The starting design is an antibody Fv with no reliably predicted position on its target, a DNA-binding GntR family transcriptional regulator from Actinomycetes. Nothing here is measured: structures and outcomes alike are computed predictions.

Target: MIKWEPKYRYEEVADDLRERIHSGEFPPRTAIPAIPRIMQQYEVGRNTALHAVAVLAEEGLVVIKRSQGTFVVPPEDRPA

Starting design: VH: QITLKESGPTLVKPTQTLTLTCTFSGFSLDDDLDRDSWIRQPPGKALEWLASILIFDVKSYNPSLKSRLTVTKDTSKNQVVLTMTNMDPVDTATYYCARGVNFYFEYWGQGTLVTVSS VL: DIQMTQSPSSLSTSVGDRVTITCRASQDIKYLLAWYQQKPGKAPKLLIYDADTLESGVASRFSGSGSGTDFTFTISSLQPEDVATYFCQQHFSSPYTFGQGTKLEIK

Predicted structure:
């Protein structure tokens, strides 16, 4: 029997953003949607959107540039 | 303008647990994705990264020390707390808290010297 | 762990001189290297990140270059207030390791 638990909403948002990055919707070195746009697209609150972005940043998939946005790290520049 | 201040004991005996608190003031709303880190510097030696924490308990630890470290964040108190177990004289160092949005450290506290001796 | 080796360990030079400090990583860290200045009894101050990007408010006489494993920090014209120890730090992968430092003095 496989034990299954539902994902938290921030995990669902992070998973979807990750897939959109891998699919090429957000090319390397370009910005992902800003927090207000993520909130709108996924119908989530600010804390959920922030949490999702924090997960992606910790994985090294995105990098935050103050006042410019959150940018996709090129695959060759990601840690192993 | 942001300021960081470390607080906690300055003298600890071997085997005891160290608890250090970093208190933040002067932050802005644009700081929501700031990473708070603990870094130490033994006298006359290189800096060593210990742990980092983001909002929502997204955290990471130096692998060589992970079993001894716990980092937590209390946003209602503007505090980040480091706990380090089983202290040893080799852990004598100045302990800094620092803040940045990435794994380089833009803002630093003044540091607190922790001496571990029997 | 990625070792960061700085050279030289110390140097003494004159006001107005060009200062060059090198940092070598034991593995490819791309461009993900920072430089810090630390004066005695003070916390480090970030000068440069991403190998060559100046932190806001940092004097333009400071610069960095390099990629991969070999990096260079330069002070174009040494000023008296630049007496300090300088550290490199890789911010590519955990654990985020620091160089042993280069002590800079004015003779």
């Amino acid at each position: 029997m496989i034990k299954w638990e539902p994902k938290y909403r921030y995990e669902e948002v992070a998973d979807d953003l990750r897939e959109r990055i891998h699919s090429g919707e957000f090319p390397p070195r370009t910005a992902i949607p800003a927090i207000p746009r993520i909130m709108q697209q996924y119908e989530v609150g600010r804390n959920t959107a922030l949490h999702a972005v924090a997960v992606l940043a910790e994985e090294g998939l995105v990098v935050i540039k103050r006042s410019q946005g959150t940018f996709v790290v090129p695959p060759e520049d990601r840690p192993a | 303008q942001i300021t960081l201040k470390e607080s906690g004991p300055t003298l600890v005996k071997p085997t005891q647990t160290l608890t250090l608190t970093c208190t933040f003031s002067g932050f802005s709303l644009d700081d929501d994705l700031d990473r708070d880190s603990w870094i130490r510097q033994p006298p006359g030696k290189a800096l060593e990264w210990l742990a980092s924490i983001l909002i929502f308990d997204v955290k990471s630890y130096n692998p060589s020390l992970k079993s001894r470290l716990t980092v937590t964040k209390d946003t209602s108190k503007n505090q980040v707390v480091l706990t380090m177990t089983n202290m040893d004289p080799v852990d004598t160092a100045t302990y800094y808290c620092a803040r940045g949005v990435n794994f380089y450290f833009e803002y630093w506290g003044q540091g607190t010297l922790v001496t571990v001796s029997s | 762990d990625i070792q960061m080796t700085q050279s030289p360990s110390s140097l003494s030079t004159s006001v107005g001189d060009r200062v060059t400090i090198t940092c070598r990583a034991s593995q490819d860290i791309k461009y993900l290297l920072a430089w810090y200045q630390q004066k005695p009894g003070k916390a480090p101050k970030l000068l440069i990140y991403d190998a060559d990007t100046l932190e806001s408010g940092v004097a333009s006489r400071f610069s960095g270059s390099g990629s991969g494993t070999d990096f260079t920090f330069t002070i174009s014209s040494l000023q008296p207030e630049d007496v300090a120890t300088y550290f490199c730090q890789q911010h590519f992968s955990s654990p985020y390791t620091f160089g042993q430092g280069t002590k800079l003095e004015i003779k």

Numbering is sequential along each chain. Each variant is built on and compared with the baseline, the best design so far.

I only have budget for variants predicted to improve binding. Does heavy-chain V101W in CDR-H3, with light-chain S93Y in CDR-L3, qualify?

It doesn't; predicted binding goes down. Neither design docks reliably, so contacts cannot explain why.

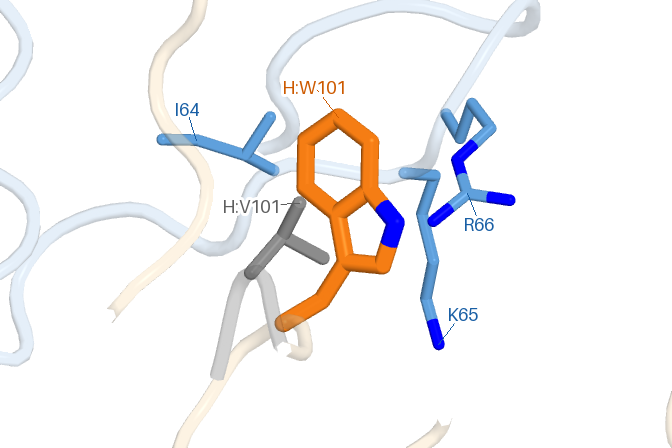
Heavy-chain V101W near target I64, K65 and R66, with the old side chain gray, the new orange and the target blue. The close-ups each come from a single predicted structure, whose polar contacts are dashed; the text follows the consensus of the predictions, so the two can differ.

How would you characterise the effect of light-chain K30Y, in CDR-L1?

Unfavourable: modelled binding suffers. With a ring replacing the positive charge, placement remains uncertain.

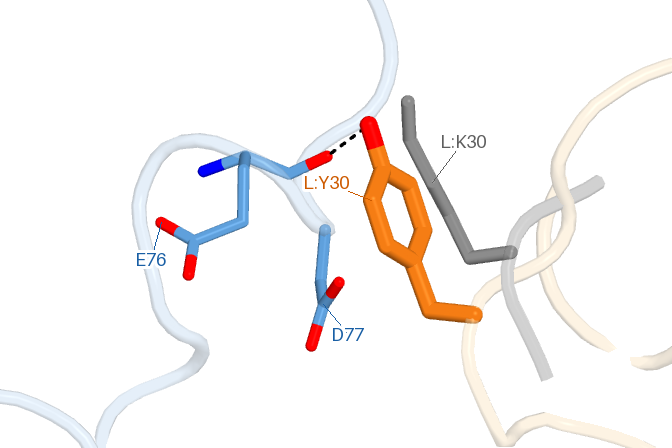
Light-chain K30Y near target E76 and D77.

Could you kindly tell me whether heavy-chain V101T/F103H, in CDR-H3, improves predicted affinity?

No, it is about steady. The more polar loop yields no dependable pose and is not kept.

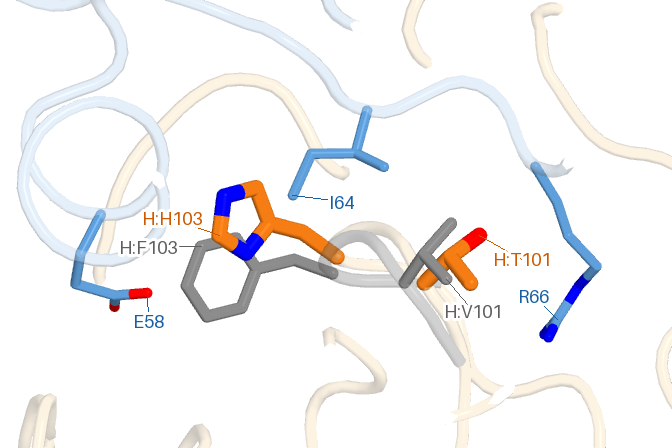
Heavy-chain V101T/F103H near target E58, I64 and R66.

Is heavy-chain F56Y/V101Y, in CDR-H2 and CDR-H3, a predicted gain-of-affinity pair?

No, it reduces computed affinity. The tyrosines leave the docking unresolved.

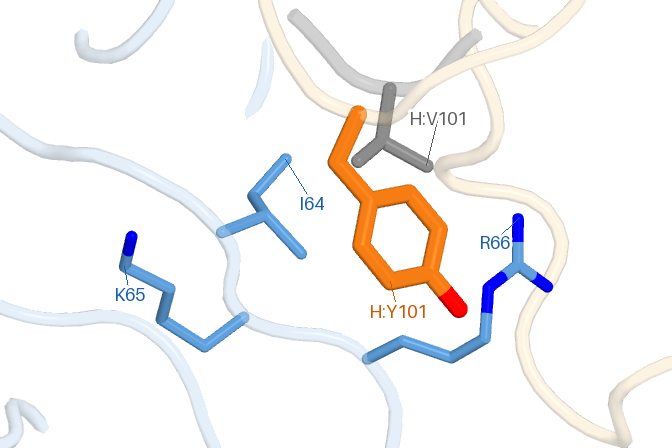
Heavy-chain V101Y near target I64, K65 and R66.

Would heavy-chain L33V/S60K, in CDR-H1 and CDR-H2, likely compromise the binder's modelled hold?

Yes, the hold is expected to weaken. There are no trustworthy contacts to suggest a cause.

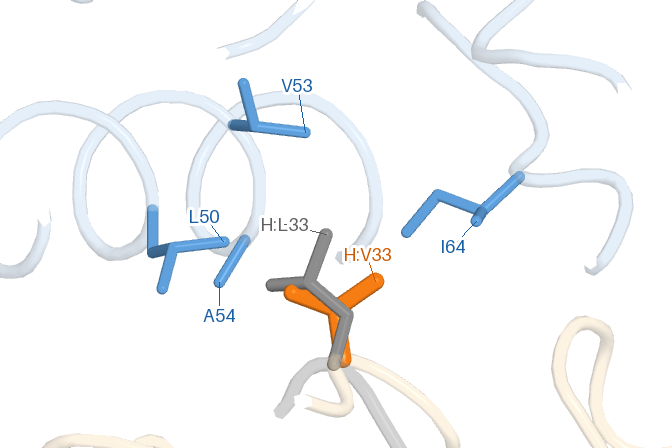
Heavy-chain L33V near target L50, V53, A54 and I64.

Does heavy-chain L33R/F103L, in CDR-H1 and CDR-H3, qualify for my budget?

It doesn't; predicted binding falls, again without a settled pose. The starting design remains the baseline.

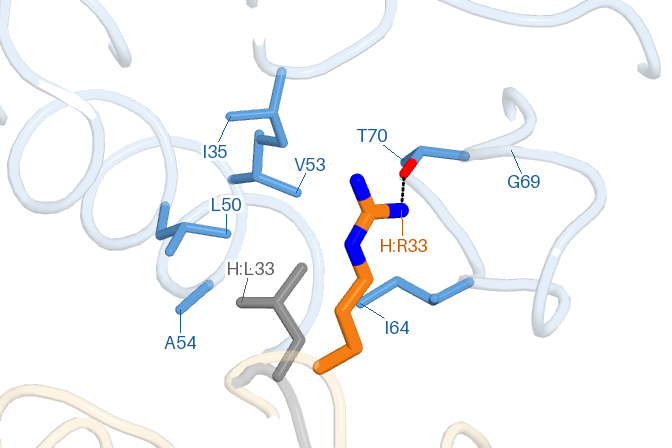
Heavy-chain L33R near target I35, L50, V53 and I64.

How would you characterise heavy-chain V58Y, in CDR-H2?

Favourable: predicted binding improves, and this becomes the baseline. The binder now docks credibly, with its Y58 against target H51, A54 and E58. The ring probably covers helical surface that valine cannot reach.

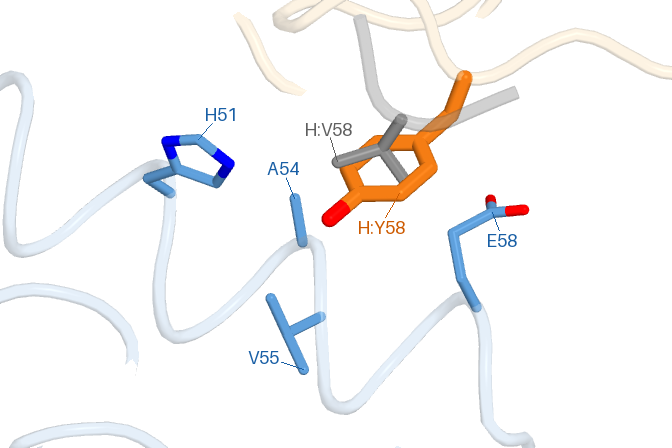
Heavy-chain V58Y near target H51, A54, V55 and E58.

Heavy-chain F56 rests on target N47, L50, H51 and A54, and heavy-chain V101 on target I64 and R66. Might I ask whether F56S/V101P improves predicted affinity?

No, it drops. Serine hydrogen-bonds to target H51 but loses A54, while proline loses target I64. Heavy-chain Y58 gains hydrogen bonds, but heavy-chain R35 loses its salt bridge to target E58. The new bonds apparently cannot repay these losses, though neither mutation is tested alone.

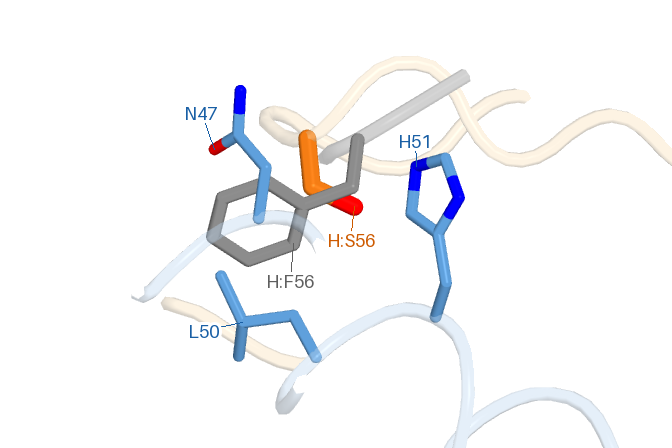
Heavy-chain F56S near target N47, L50 and H51, with the old binder overlaid on the new pose.

Light-chain F92, in CDR-L3, has no consistent target contact. Is F92W a predicted gain-of-affinity mutation?

No, computed affinity is essentially unchanged, and the baseline stays. Tryptophan reaches target D77, seemingly too little to matter alone.

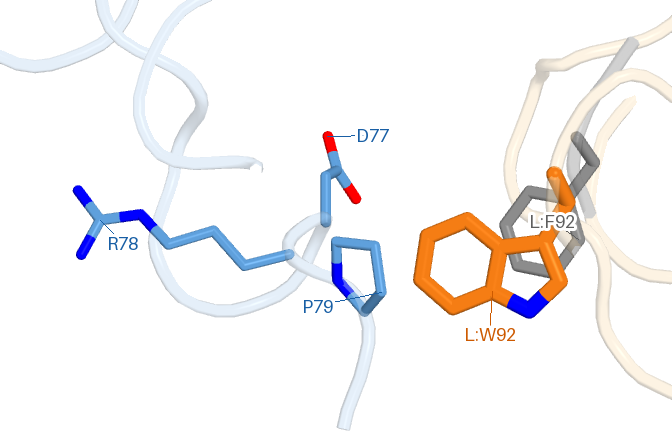
Light-chain F92W near target D77, R78 and P79.

Light-chain K30 only grazes target D77, and light-chain F92 still lacks a partner. Would K30R/F92W likely compromise the modelled hold?

Unlikely; the hold is predicted to tighten, and both mutations are kept. Arginine forms a salt bridge with target D77 and a hydrogen bond to the E76 backbone, while tryptophan lies along target D77, R78 and P79. Light-chain Y31 and S93 also engage this loop. Since F92W alone is neutral, arginine probably supplies the anchor, though it may need tryptophan's help.

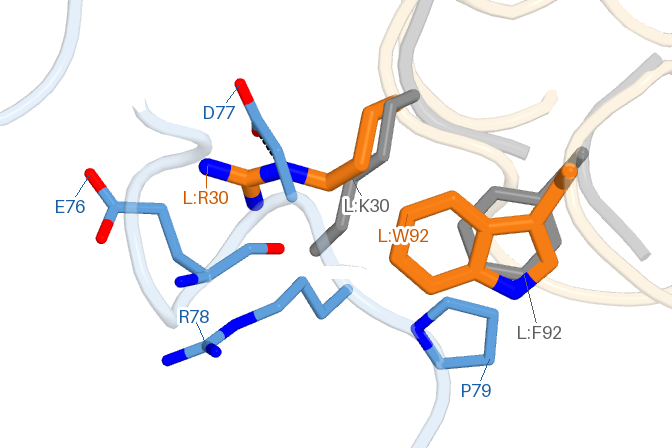
Light-chain K30R/F92W near target E76, D77, R78 and P79.

Heavy-chain V101 touches target I64 and R66, and light-chain W92 covers target D77 to P79. Does V101T/W92R qualify for my budget?

It doesn't; predicted binding falls sharply. Threonine hydrogen-bonds to the target's I64 backbone but leaves R66, and the new arginine merely brushes target E76. Light-chain S93 also loses target P79. Losing the broad ring is a plausible cause, but threonine may contribute.

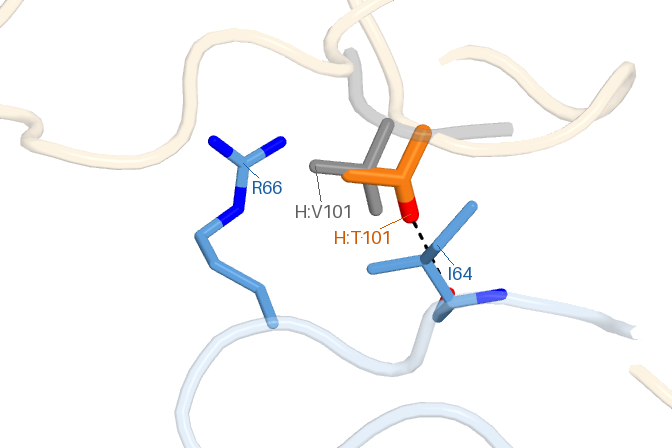
Heavy-chain V101T near target I64 and R66.

How would you characterise heavy-chain F56Q, which replaces the ring lying on target N47, L50, H51 and A54?

Strongly unfavourable: modelled binding suffers greatly. Glutamine finds no lasting contact and the binder shifts. Heavy-chain I55 moves onto target N47 and H51, while heavy-chain R35 and L54 lose target E58. The flat, nonpolar ring appears to seat the binder on this helix as a flexible amide cannot.

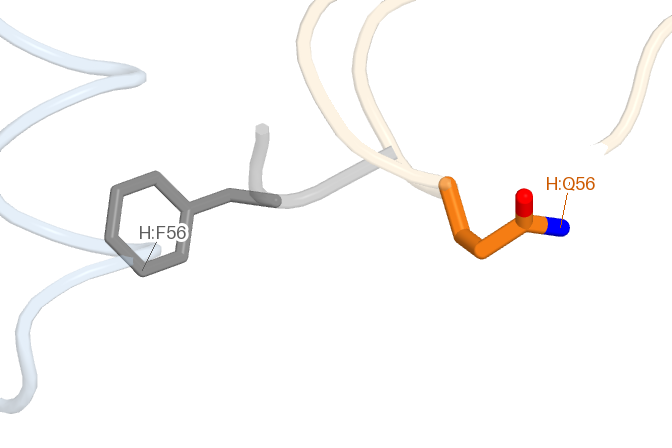
Heavy-chain F56Q, with the old binder overlaid on the new pose and no target residue close enough to draw.

Heavy-chain L29, in CDR-H1, makes no stable contact with the target. Would you be so kind as to say whether L29E improves predicted affinity?

Yes, it improves, giving a new baseline. Glutamate lies against target R46, forming a salt bridge and a backbone hydrogen bond. Its negative charge probably recruits a partner that leucine cannot.

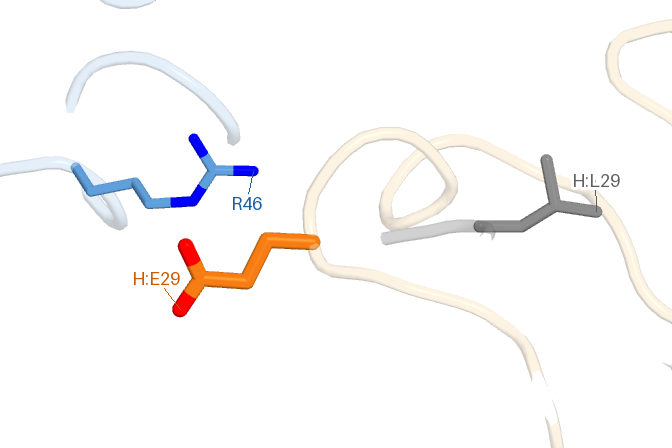
Heavy-chain L29E near target R46, with the old binder overlaid on the new pose.

Heavy-chain V101 now touches only target I64, and light-chain L32, in CDR-L1, skims target D77. Is V101L/L32R a predicted gain-of-affinity pair?

Yes, computed affinity improves, and both carry forward. The new leucine spans target I64 and R66, and the new arginine hydrogen-bonds to the target's D77 backbone, although light-chain S93 loses target P79. Longer nonpolar reach, the added bond or both could be responsible.

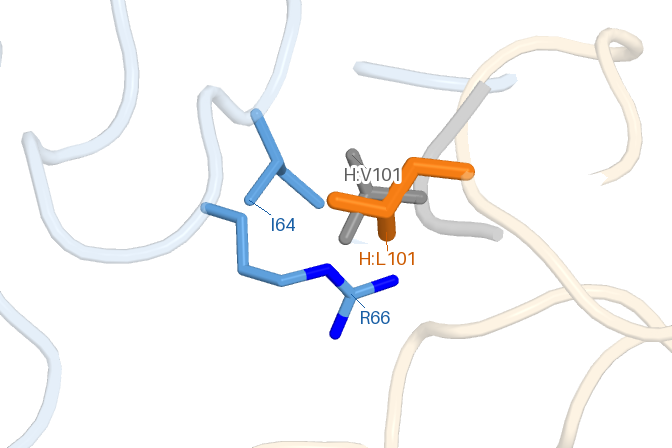
Heavy-chain V101L near target I64 and R66.

Heavy-chain D34, in CDR-H1, forms a salt bridge with target R66, as light-chain D50, in CDR-L2, does with target K65. Would D34Y/D50S likely compromise the modelled hold?

Yes, it is expected to loosen. Tyrosine leans on target R66, and serine has no regular partner. Heavy-chain Y107 gains a hydrogen bond to target R66, while heavy-chain N102 loses one to target I64. Neutral contacts seem a poor exchange for paired charges at this basic patch.

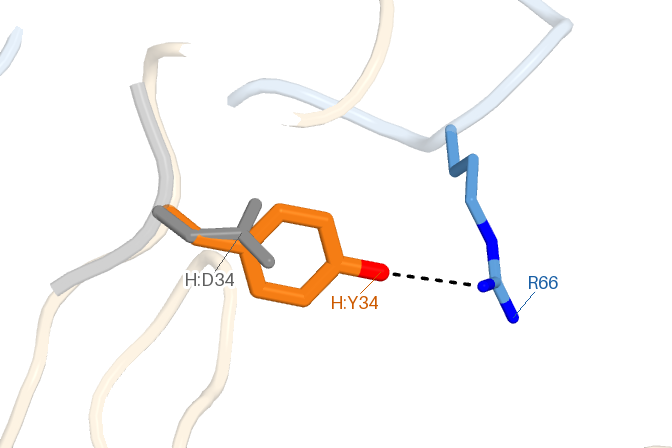
Heavy-chain D34Y near target R66.

Heavy-chain F56 sits on target N47, L50 and H51, and light-chain W92 on target D77, R78 and P79. Does F56N/W92F qualify for my budget?

It doesn't; predicted binding drops steeply. Asparagine makes no persistent contact, and the smaller light-chain ring retains only target P79. Despite new contacts elsewhere, heavy-chain R35 and L54 again lose target E58. The resemblance to F56Q suggests a role for F56N, though the two mutations are not separated.

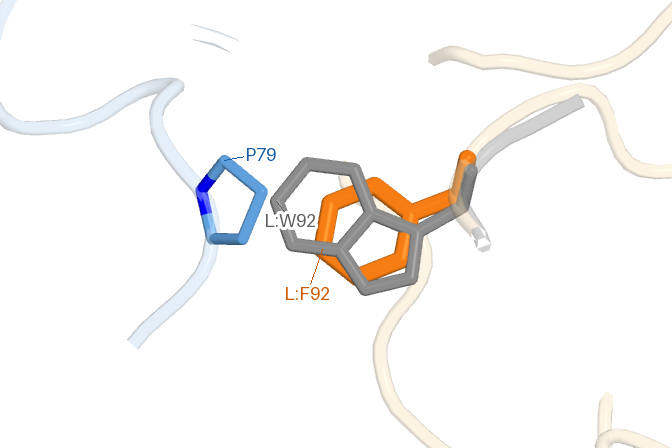
Light-chain W92F near target P79, with the old binder overlaid on the new pose.

The best design overall carries heavy-chain L29E/V58Y/V101L and light-chain K30R/L32R/F92W. It is predicted to bind far better than the start, with a confidently modelled interface.

Final design: VH: QITLKESGPTLVKPTQTLTLTCTFSGFSEDDDLDRDSWIRQPPGKALEWLASILIFDYKSYNPSLKSRLTVTKDTSKNQVVLTMTNMDPVDTATYYCARGLNFYFEYWGQGTLVTVSS VL: DIQMTQSPSSLSTSVGDRVTITCRASQDIRYRLAWYQQKPGKAPKLLIYDADTLESGVASRFSGSGSGTDFTFTISSLQPEDVATYFCQQHWSSPYTFGQGTKLEIK

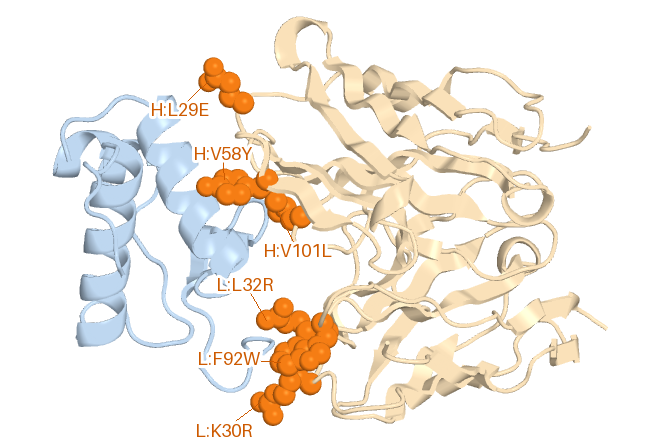
The final complex, with the target pale blue, the binder pale orange and the mutated side chains as orange spheres.

On the target's helix, the predictions favour aromatic rings flanked by complementary charges. Heavy-chain F56 and Y58 lie around target H51, with nonpolar heavy-chain L33 against target L50 and V53. At one end, heavy-chain E29 and D32 pair with target R46; at the other, heavy-chain R35 pairs with target E58.

At the target's basic patch they favour acids: light-chain D50 for target K65, and heavy-chain D31, D34 and E106 for target R66. A medium-sized nonpolar side chain, heavy-chain L101, fits beside target I64. The target's E76 to P79 loop suits light-chain R30, Y31 and R32 for charge pairing and hydrogen bonds, with light-chain W92 as a broad cover.

The predictions argue most clearly against a polar replacement for the heavy-chain F56 ring. On the weaker evidence of paired mutations, they also discourage removing the acids facing target K65 and R66, replacing light-chain W92 or heavy-chain L33, and putting an aromatic residue or proline at heavy-chain position 101.